Antibody recognition of a basic helical surface on AlpA

A surface rich in arginine and lysine poses a double chemical problem: each side chain ends in a charge that is costly to remove from water, yet carries it on a long, largely nonpolar stem. The site considered here, on the prophage CP4-57 regulatory protein AlpA from Pseudomonadota, mixes such residues with tryptophans and small aliphatic groups on a mostly helical scaffold. The binder is an antibody Fv. All structures and binding outcomes below come from computation, not experiment.

Target sequence: MTTTKKFLRLPAVIQATGWSRATIWRKVKAGVLPAPIPIGPKSIAWDAEEIAQWQQRCIDARRGVA

Starting design: VH: QVQLVQSGAEVKKPGSSVKVSCKASGYTATYYSYSWVRQAPGQGLEWMGRIVPNSGSTNYAQKFQGRVTITADKSTSTAYMELSSLRSEDTAVYYCARLIAPLITDDLSLYWGQGTTVTVSS VL: QSVLTQPPSASGTPGQRVTISCSGSSSNTGLFLVNWYQQLPGTAPKLLIYDDNQRYRGVPDRFSGSKSGTSASLAISGLQSEDEADYYCAAFDKSTLTDVFGGGIKLTVL

Computed backbone of the complex, before any changes:
């Protein structure tokens, strides 16, 4: 039941959110956007499924879904 | 109105640990985080770390990695900061801050606790 | 020793305009929005300016922020005696994934 995770680097997260780098980090700090995962000594990435879940929460909020 | 109330002052011996609490009251928020910032006597602000309670995600300044643990209890709206292996240079006022942001808009709110004095002396 | 560099002190007289600077790098102020905090003696810091130039609620419009490249500035016009405080800039730093502060600047109102 193990699947390979897809990771997104910052440029892909900018594209997926429509936010600037600075806004992304403010939203991460407040817990609006999921935090990145370290994937190396100076490398980070986001779990693509967590970003998709965030997108779904935005869609649900517009439709009034709690 | 939002209040952050921190636990009282502590006097500790070198080598021991301290755990400071920070209780939020006044409302519920969906997206929020706590940060801990300290200030040694006569010195500037020093960022220690952050927790996002909903996910449990933490981030610590390198200087404190391995000595600091930040936790939160969502049911009591309380964050905690524990600093171990205390030294005299850990003498400082410790502040918590709560950042609240909405899902979509760029609004934000930032609230500070009153500070907790921790004195480390032999 | 602070990641962001601020002069240690500044002064002005009531009614003057003063500008407080904050110098960072491409890994922090060059990439991310700058916040400014005021700290009155014996109190917790409070947010003045967020996102480089947005006044936090309740902050008078005589406080303003700006940024050019990696350098940020806080301007205070119509200086008042109650503006005597320490002022800190802060930003996120990509290389450490932490918030970083300036060393703070003591503003004296003469």
């Amino acid at each position: 039941m193990t699947t390979t995770k897809k990771f997104l680097r910052l440029p892909a997260v900018i594209q997926a959110t429509g936010w600037s780098r600075a806004t992304i980090w403010r939203k991460v700090k407040a817990g609006v956007l999921p935090a990145p995962i370290p994937i190396g000594p100076k490398s980070i990435a986001w779990d693509a499924e967590e970003i998709a879940q965030w997108q779904q929460r935005c869609i649900d909020a517009r439709r009034g879904v709690a | 109105q939002v209040q952050l109330v921190q636990s009282g002052a502590e006097v500790k011996k070198p080598g021991s640990s301290v755990k400071v609490s920070c209780k939020a009251s006044g409302y519920t928020a969906t997206y929020y985080s706590y940060s801990w910032v300290r200030q040694a006597p006569g010195q500037g602000l020093e960022w220690m770390g952050r927790i996002v309670p909903n996910s449990g995600s933490t981030n610590y300044a390198q200087k404190f990695q391995g000595r600091v643990t930040i936790t939160a209890d969502k049911s009591t709206s309380t964050a905690y900061m524990e600093l171990s292996s205390l030294r005299s240079e850990d003498t400082a006022v410790y502040y918590c801050a709560r950042l609240i942001a909405p899902l979509i808009t760029d609004d934000l709110s930032l609230y500070w606790g009153q500070g907790t004095t921790v004195t480390v002396s032999s | 020793q602070s990641v962001l560099t601020q002069p240690p002190s500044a002064s002005g007289t009531p009614g003057q305009r003063v500008t407080i600077s904050c110098s960072g790098s491409s890994s922090n102020t060059g990439l991310f929005l700058v916040n400014w905090y005021q700290q009155l003696p014996g109190t917790a810091p409070k947010l003045l300016i967020y996102d480089d130039n947005q006044r936090y609620r309740g902050v008078p419009d005589r406080f303003s922020g700006s940024k050019s490249g990696t350098s940020a500035s806080l301007a205070i016009s119509g200086l008042q005696s109650e503006d005597e405080a320490d002022y800190y800039c802060a930003a996120f730093d990509k290389s450490t994934l932490t918030d970083v502060f300036g060393g703070g600047i003591k503003l004296t109102v003469l």

Binder residues are prefixed HC (heavy chain) or LC (light chain), and unprefixed residues belong to AlpA. Numbering is sequential along each chain and follows no antibody scheme. In the starting model, HC Asp106 and LC Asp51 form salt bridges with Arg26, LC Asp99 pairs with Lys29, and nonpolar LC side chains gather around Trp25. Each step modifies the best design so far, the incumbent, and is judged against it.

1. With HC R50W, HC L103I and LC D51E, predicted affinity falls sharply. The original residues contact Lys29, Cys58 and Arg26, respectively. The variant cannot be placed reliably on AlpA, and the loss cannot be assigned to any one change.

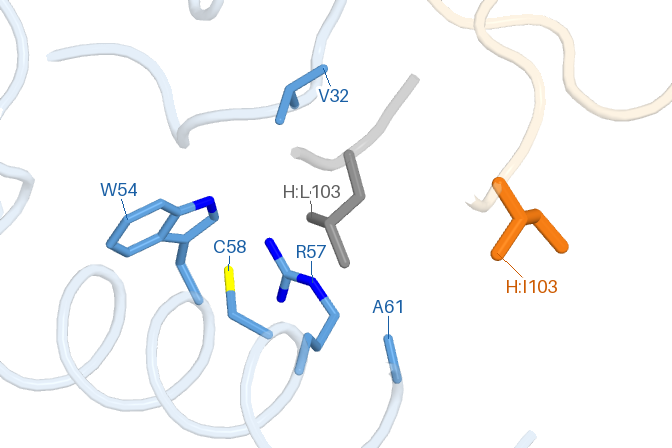
HC L103I is overlaid on the earlier pose near Trp54 and Cys58, with the old side chain gray, the new one orange and target residues blue. In every panel, a dashed line is a polar contact in that particular model; the description keeps to bonds found in a majority of the models.

2. LC D51E alone is computed to be unfavorable. The aspartate pairs with Arg26, whereas the glutamate variant has no dependable pose. Since the charge is conserved, the extra methylene probably misplaces the carboxylate.

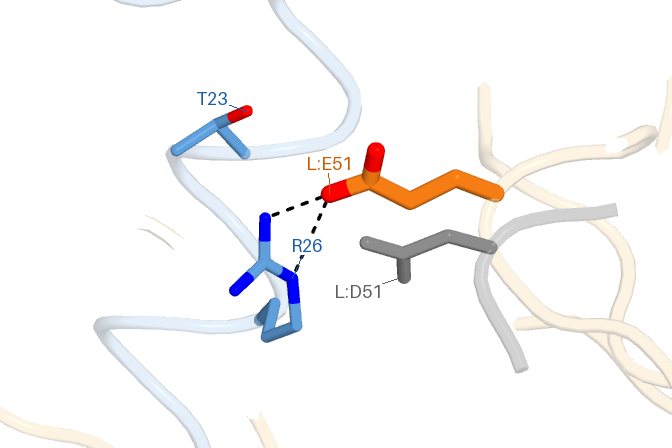
LC D51E appears beside Thr23 and Arg26.

3. Combining HC L103D, HC D106W and LC L31Q makes predicted binding much weaker. Leucines resting on Cys58 and Arg21 become polar, and an acidic partner of Arg26 disappears. Any of these could matter, but the new geometry is uncertain.

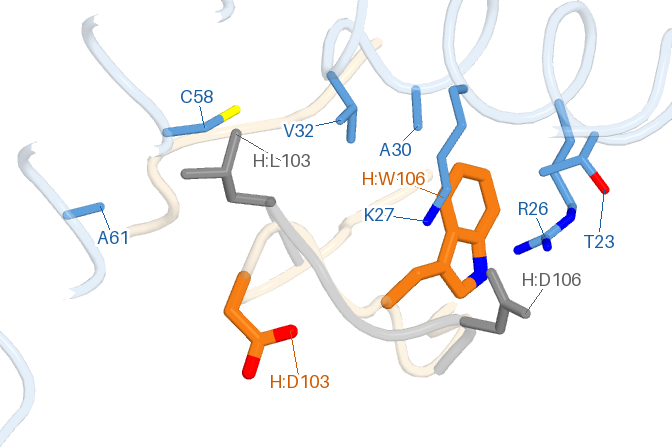
HC L103D and HC D106W are shown with Arg26, Lys27 and Cys58.

4. After HC S33Q, HC A101F and HC D107E, predicted affinity is far lower. The serine hydrogen-bonds to the Lys29 backbone, the alanine grazes Ala30 and Val32, and the aspartate skims Arg26. All three replacements are larger, so crowding is plausible, although no trustworthy pose confirms it.

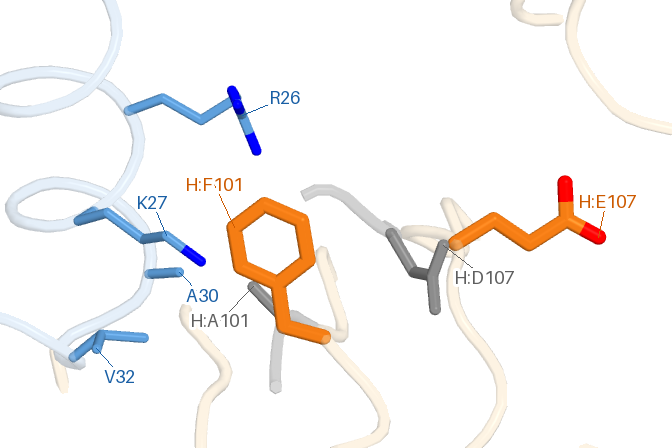
HC A101F and HC D107E are overlaid on the earlier pose near Arg26, Ala30 and Val32.

5. The set HC L108K, LC L31E and LC L97Y is computed to be strongly unfavorable. It replaces leucines lying against Arg26, against Arg21, and against Trp25 and Ile44, and leaves the binding mode unresolved. Repulsion between the new lysine and Arg26 may contribute.

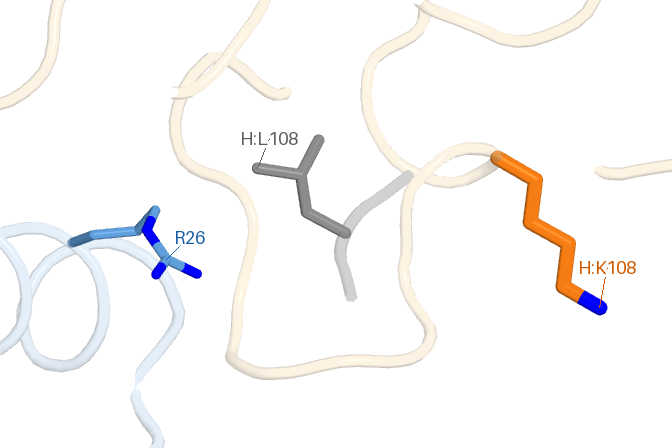
HC L108K is superimposed on the earlier pose beside Arg26.

6. For HC L103Y alone, predicted affinity falls steeply. The leucine sits against Cys58, while the tyrosine variant finds no convincing placement. A longer, rigid ring with a polar tip may fit this nonpolar patch poorly.

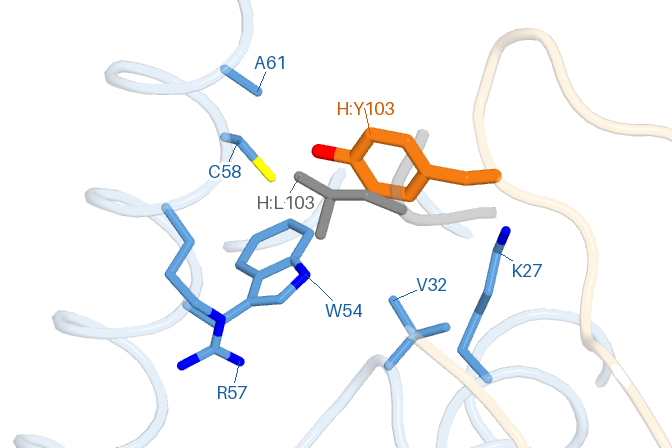
HC L103Y is laid onto the earlier pose among Val32, Trp54 and Cys58.

7. HC S33D, LC F32M and LC D51Y together give far weaker predicted binding. They replace the hydroxyl bonded to the Lys29 backbone, the ring spanning Arg21, Ala22 and Trp25, and a carboxylate paired with Arg26. What the new residues touch cannot be established.

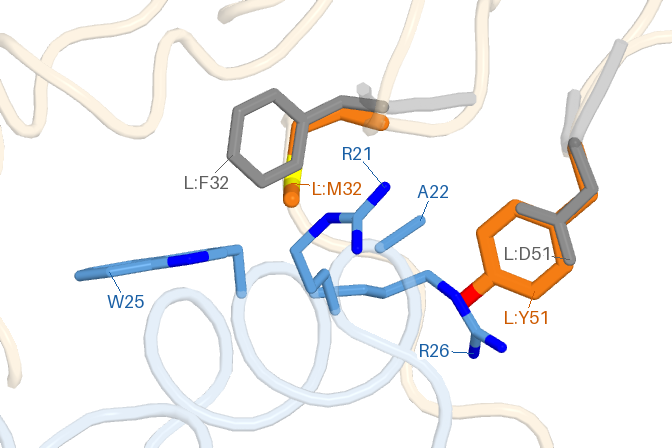
LC F32M and LC D51Y are overlaid on the earlier pose near Arg21, Trp25 and Arg26.

8. When HC Y32F, LC L31W and LC F32N are combined, predicted affinity is much lower. HC Tyr32 bonds to Ala30 through its backbone, which phenylalanine could also do. Disturbed LC packing around Arg21 and Trp25 seems the likelier cause, though the model is too uncertain to show it.

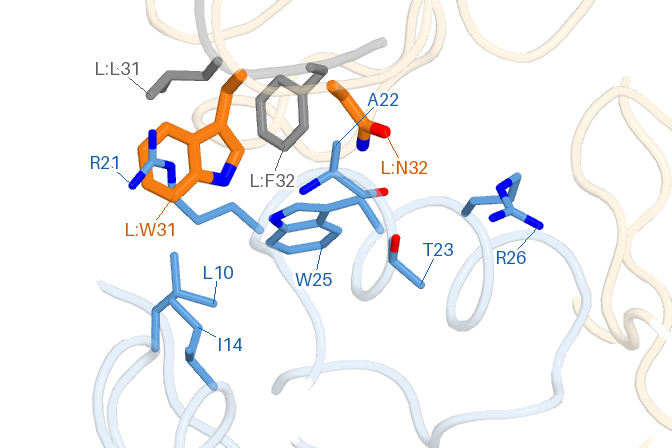
LC L31W and LC F32N are placed on the earlier pose near Arg21, Ala22 and Trp25.

9. HC S33W is computed to be highly unfavorable. Serine lies against Ala30 and bonds to the Lys29 backbone, whereas tryptophan yields no reliable complex. Together with the glutamine and aspartate variants, this suggests that so close an approach requires a small hydrogen-bond donor.

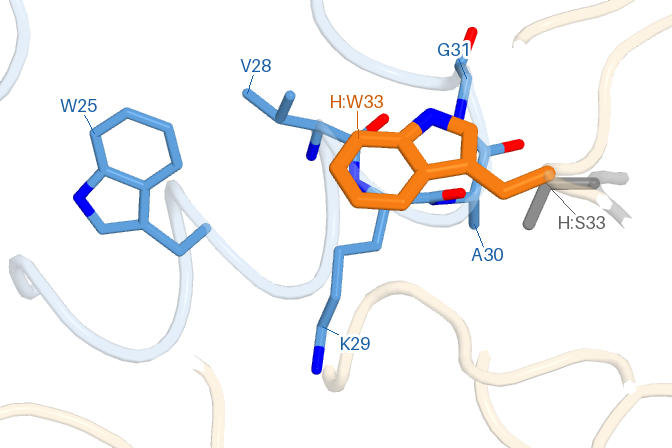
HC S33W is superimposed on the earlier pose beside Lys29, Ala30 and Gly31.

10. With HC I104P, predicted binding is much weaker. The isoleucine only brushes Lys27 and the variant's placement is uncertain, so contacts do not explain the loss. Proline may distort the CDR-H3 loop, where nearby HC Pro102 and HC Thr105 make backbone hydrogen bonds to Lys27. The starting design remains the incumbent.

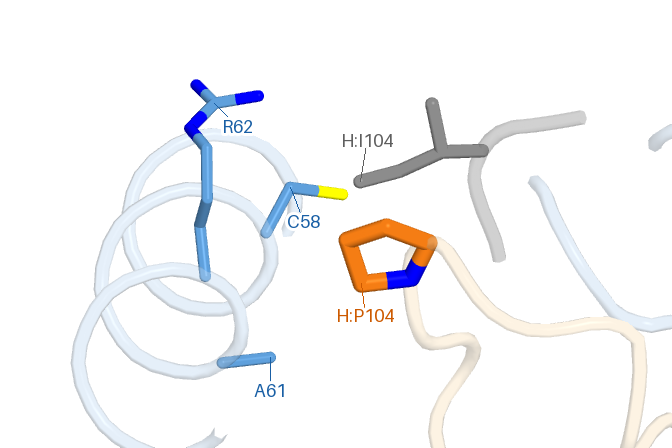
HC I104P is shown with Cys58, Ala61 and Arg62.

11. With LC T29S, predicted affinity is much higher, and the variant becomes the incumbent. Neither residue touches AlpA consistently, but new packing appears elsewhere: LC Leu33 on Trp25, LC Tyr50 on Arg26 and LC Phe92 on Lys29. Removing a methyl group may let CDR-L1 and its neighbors settle differently against the helix.

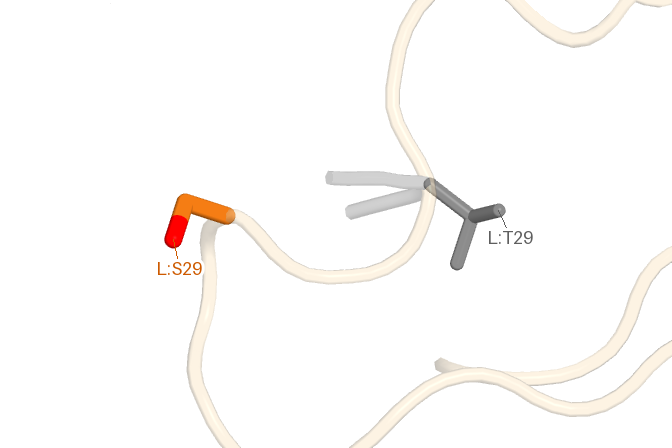
LC T29S is shown with the old binder laid onto the new pose and no target residue near enough to draw.

12. LC F32I leaves predicted affinity essentially unchanged and is not retained. Isoleucine meets Trp25 as phenylalanine does, although LC Tyr50 loses contact with Arg26. Nonpolar bulk appears sufficient here without an aromatic ring.

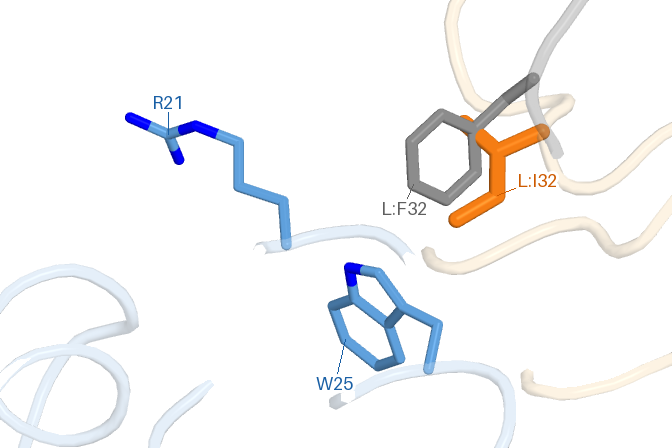
LC F32I appears with Arg21 and Trp25.

13. Following HC V52T, HC L108Q and LC D51W, predicted affinity falls a long way. Nonpolar residues against Gly31 and Arg26 turn polar, and a salt-bridge partner of Arg26 is removed. No credible pose emerges, and the three effects remain inseparable.

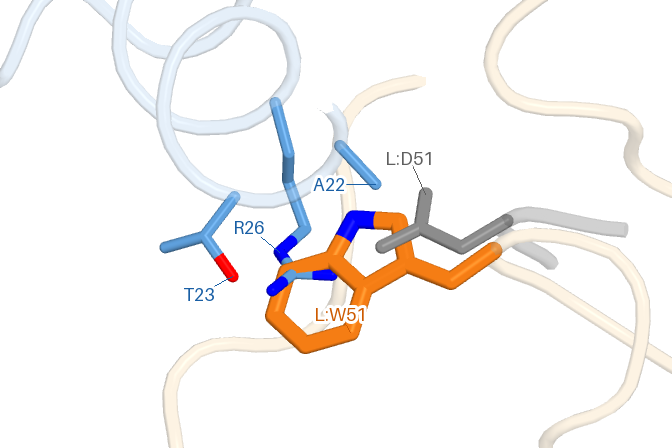
LC D51W is overlaid on the earlier pose near Ala22, Thr23 and Arg26.

14. HC Y31V is computed to be unfavorable. Valine preserves the contacts with Gly31 and Val32 but cannot reproduce the tyrosine's hydrogen bond to Arg57. The backbone bond between HC Tyr32 and Ala30 also disappears, suggesting that the larger residue helps position CDR-H1.

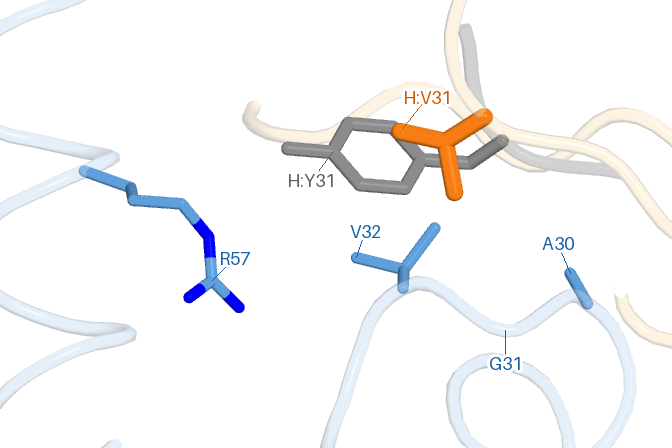
HC Y31V is shown among Ala30, Gly31, Val32 and Arg57.

15. HC N54S, HC I104F and LC S95I make predicted binding stronger, and all three pass into the incumbent. HC Phe104 rests on Ala61, where isoleucine only grazes Trp19, Lys27 and Cys58. At the other two positions, previously without steady contact, LC Ile95 lies against Lys42 and HC Ser54 brushes Gly31. The added packing plausibly outweighs the lost bond from HC Tyr31 to Arg57, but no single change can be credited.

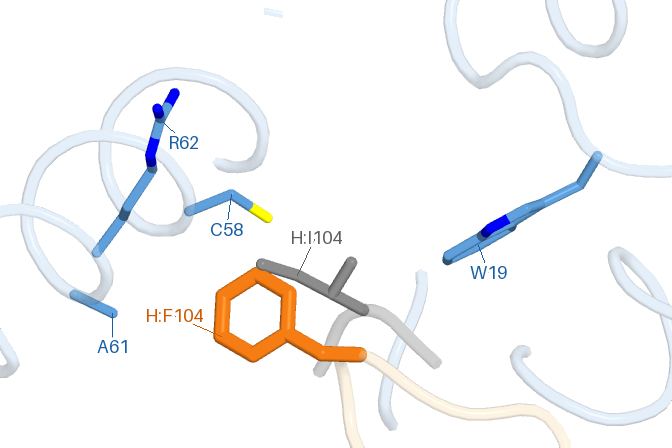
HC I104F appears with Trp19, Cys58, Ala61 and Arg62.

16. For HC Y31D, HC Y32L and LC D51Y, predicted affinity is lower. HC Asp31 loses touch with Val32, and HC Leu32 trades the backbone bond to Ala30 for packing on Ala30 and Val32. LC Tyr51 lies against Arg26 and bonds to its backbone in place of the salt bridge. HC Ser33 also releases Lys29 and Ala30. Gains elsewhere, including a salt bridge from HC Asp106 to Lys27, apparently fail to compensate.

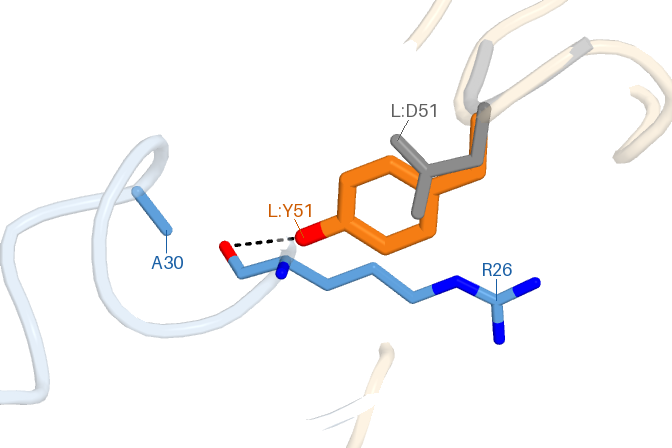
LC D51Y is shown near Arg26 and Ala30, with the old binder laid onto the new pose.

17. HC R50Y, HC V52S and HC L103Y are together computed to be very unfavorable. Replacing HC Arg50 removes a positive charge close to Lys29 but also most of the packing there, and HC Ser52 scarcely reaches Gly31. HC Tyr103 adds Val32 to the leucine's contacts with Trp54 and Cys58, yet LC contacts with Ala22, Trp25 and Arg26 are lost. The tyrosine may displace the Fv, consistent with step 6, though it is not isolated here.

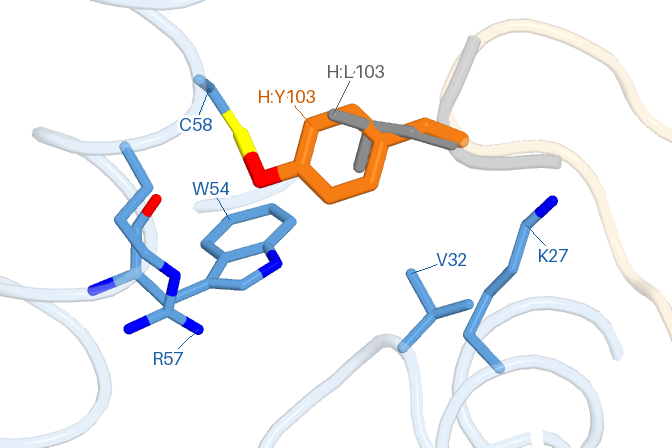
HC L103Y appears among Val32, Trp54 and Cys58.

The best design overall is that of step 15, carrying LC T29S, LC S95I, HC N54S and HC I104F. Its predicted binding is far stronger than that of the starting design, although its interface is modelled with only moderate confidence.

Final design: VH: QVQLVQSGAEVKKPGSSVKVSCKASGYTATYYSYSWVRQAPGQGLEWMGRIVPSSGSTNYAQKFQGRVTITADKSTSTAYMELSSLRSEDTAVYYCARLIAPLFTDDLSLYWGQGTTVTVSS VL: QSVLTQPPSASGTPGQRVTISCSGSSSNSGLFLVNWYQQLPGTAPKLLIYDDNQRYRGVPDRFSGSKSGTSASLAISGLQSEDEADYYCAAFDKITLTDVFGGGIKLTVL

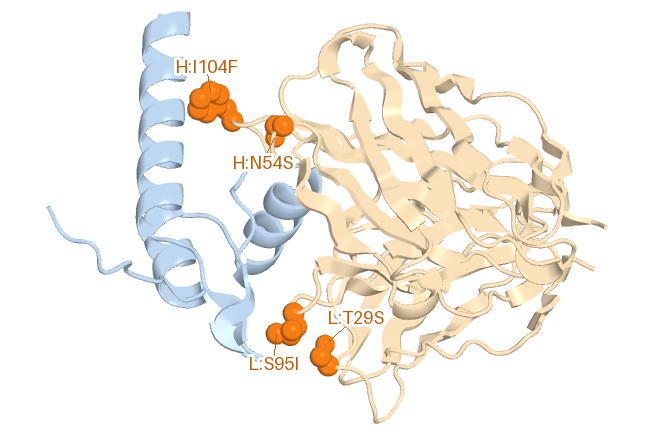
The final complex shows AlpA in pale blue and the binder in pale orange, with side chains that differ from the start as orange spheres.

The predictions favor a binder that meets both the charges and the stems of AlpA's basic residues. Arg26 takes short carboxylates from LC Asp51 and HC Asp106, with packing from HC Leu108 and LC Tyr50, while Lys29 takes LC Asp99, flanked by HC Leu99 and LC Phe92. Trp25 is best covered by nonpolar groups such as LC Leu33, LC Leu97 and either LC Phe32 or LC Ile32. Single changes support an aromatic HC Tyr31 against Val32, a small HC Ser33 at the Lys29 backbone, an aliphatic HC Leu103 against Trp54 and Cys58, and LC Ser29 outside the contact surface. HC Phe104, LC Ile95 and HC Ser54 are supported only as a group. The predictions argue against lengthening LC Asp51, enlarging HC Ser33 or HC Leu103, and placing proline at HC position 104; less directly, they also disfavor exchanging nonpolar contacts for polar side chains.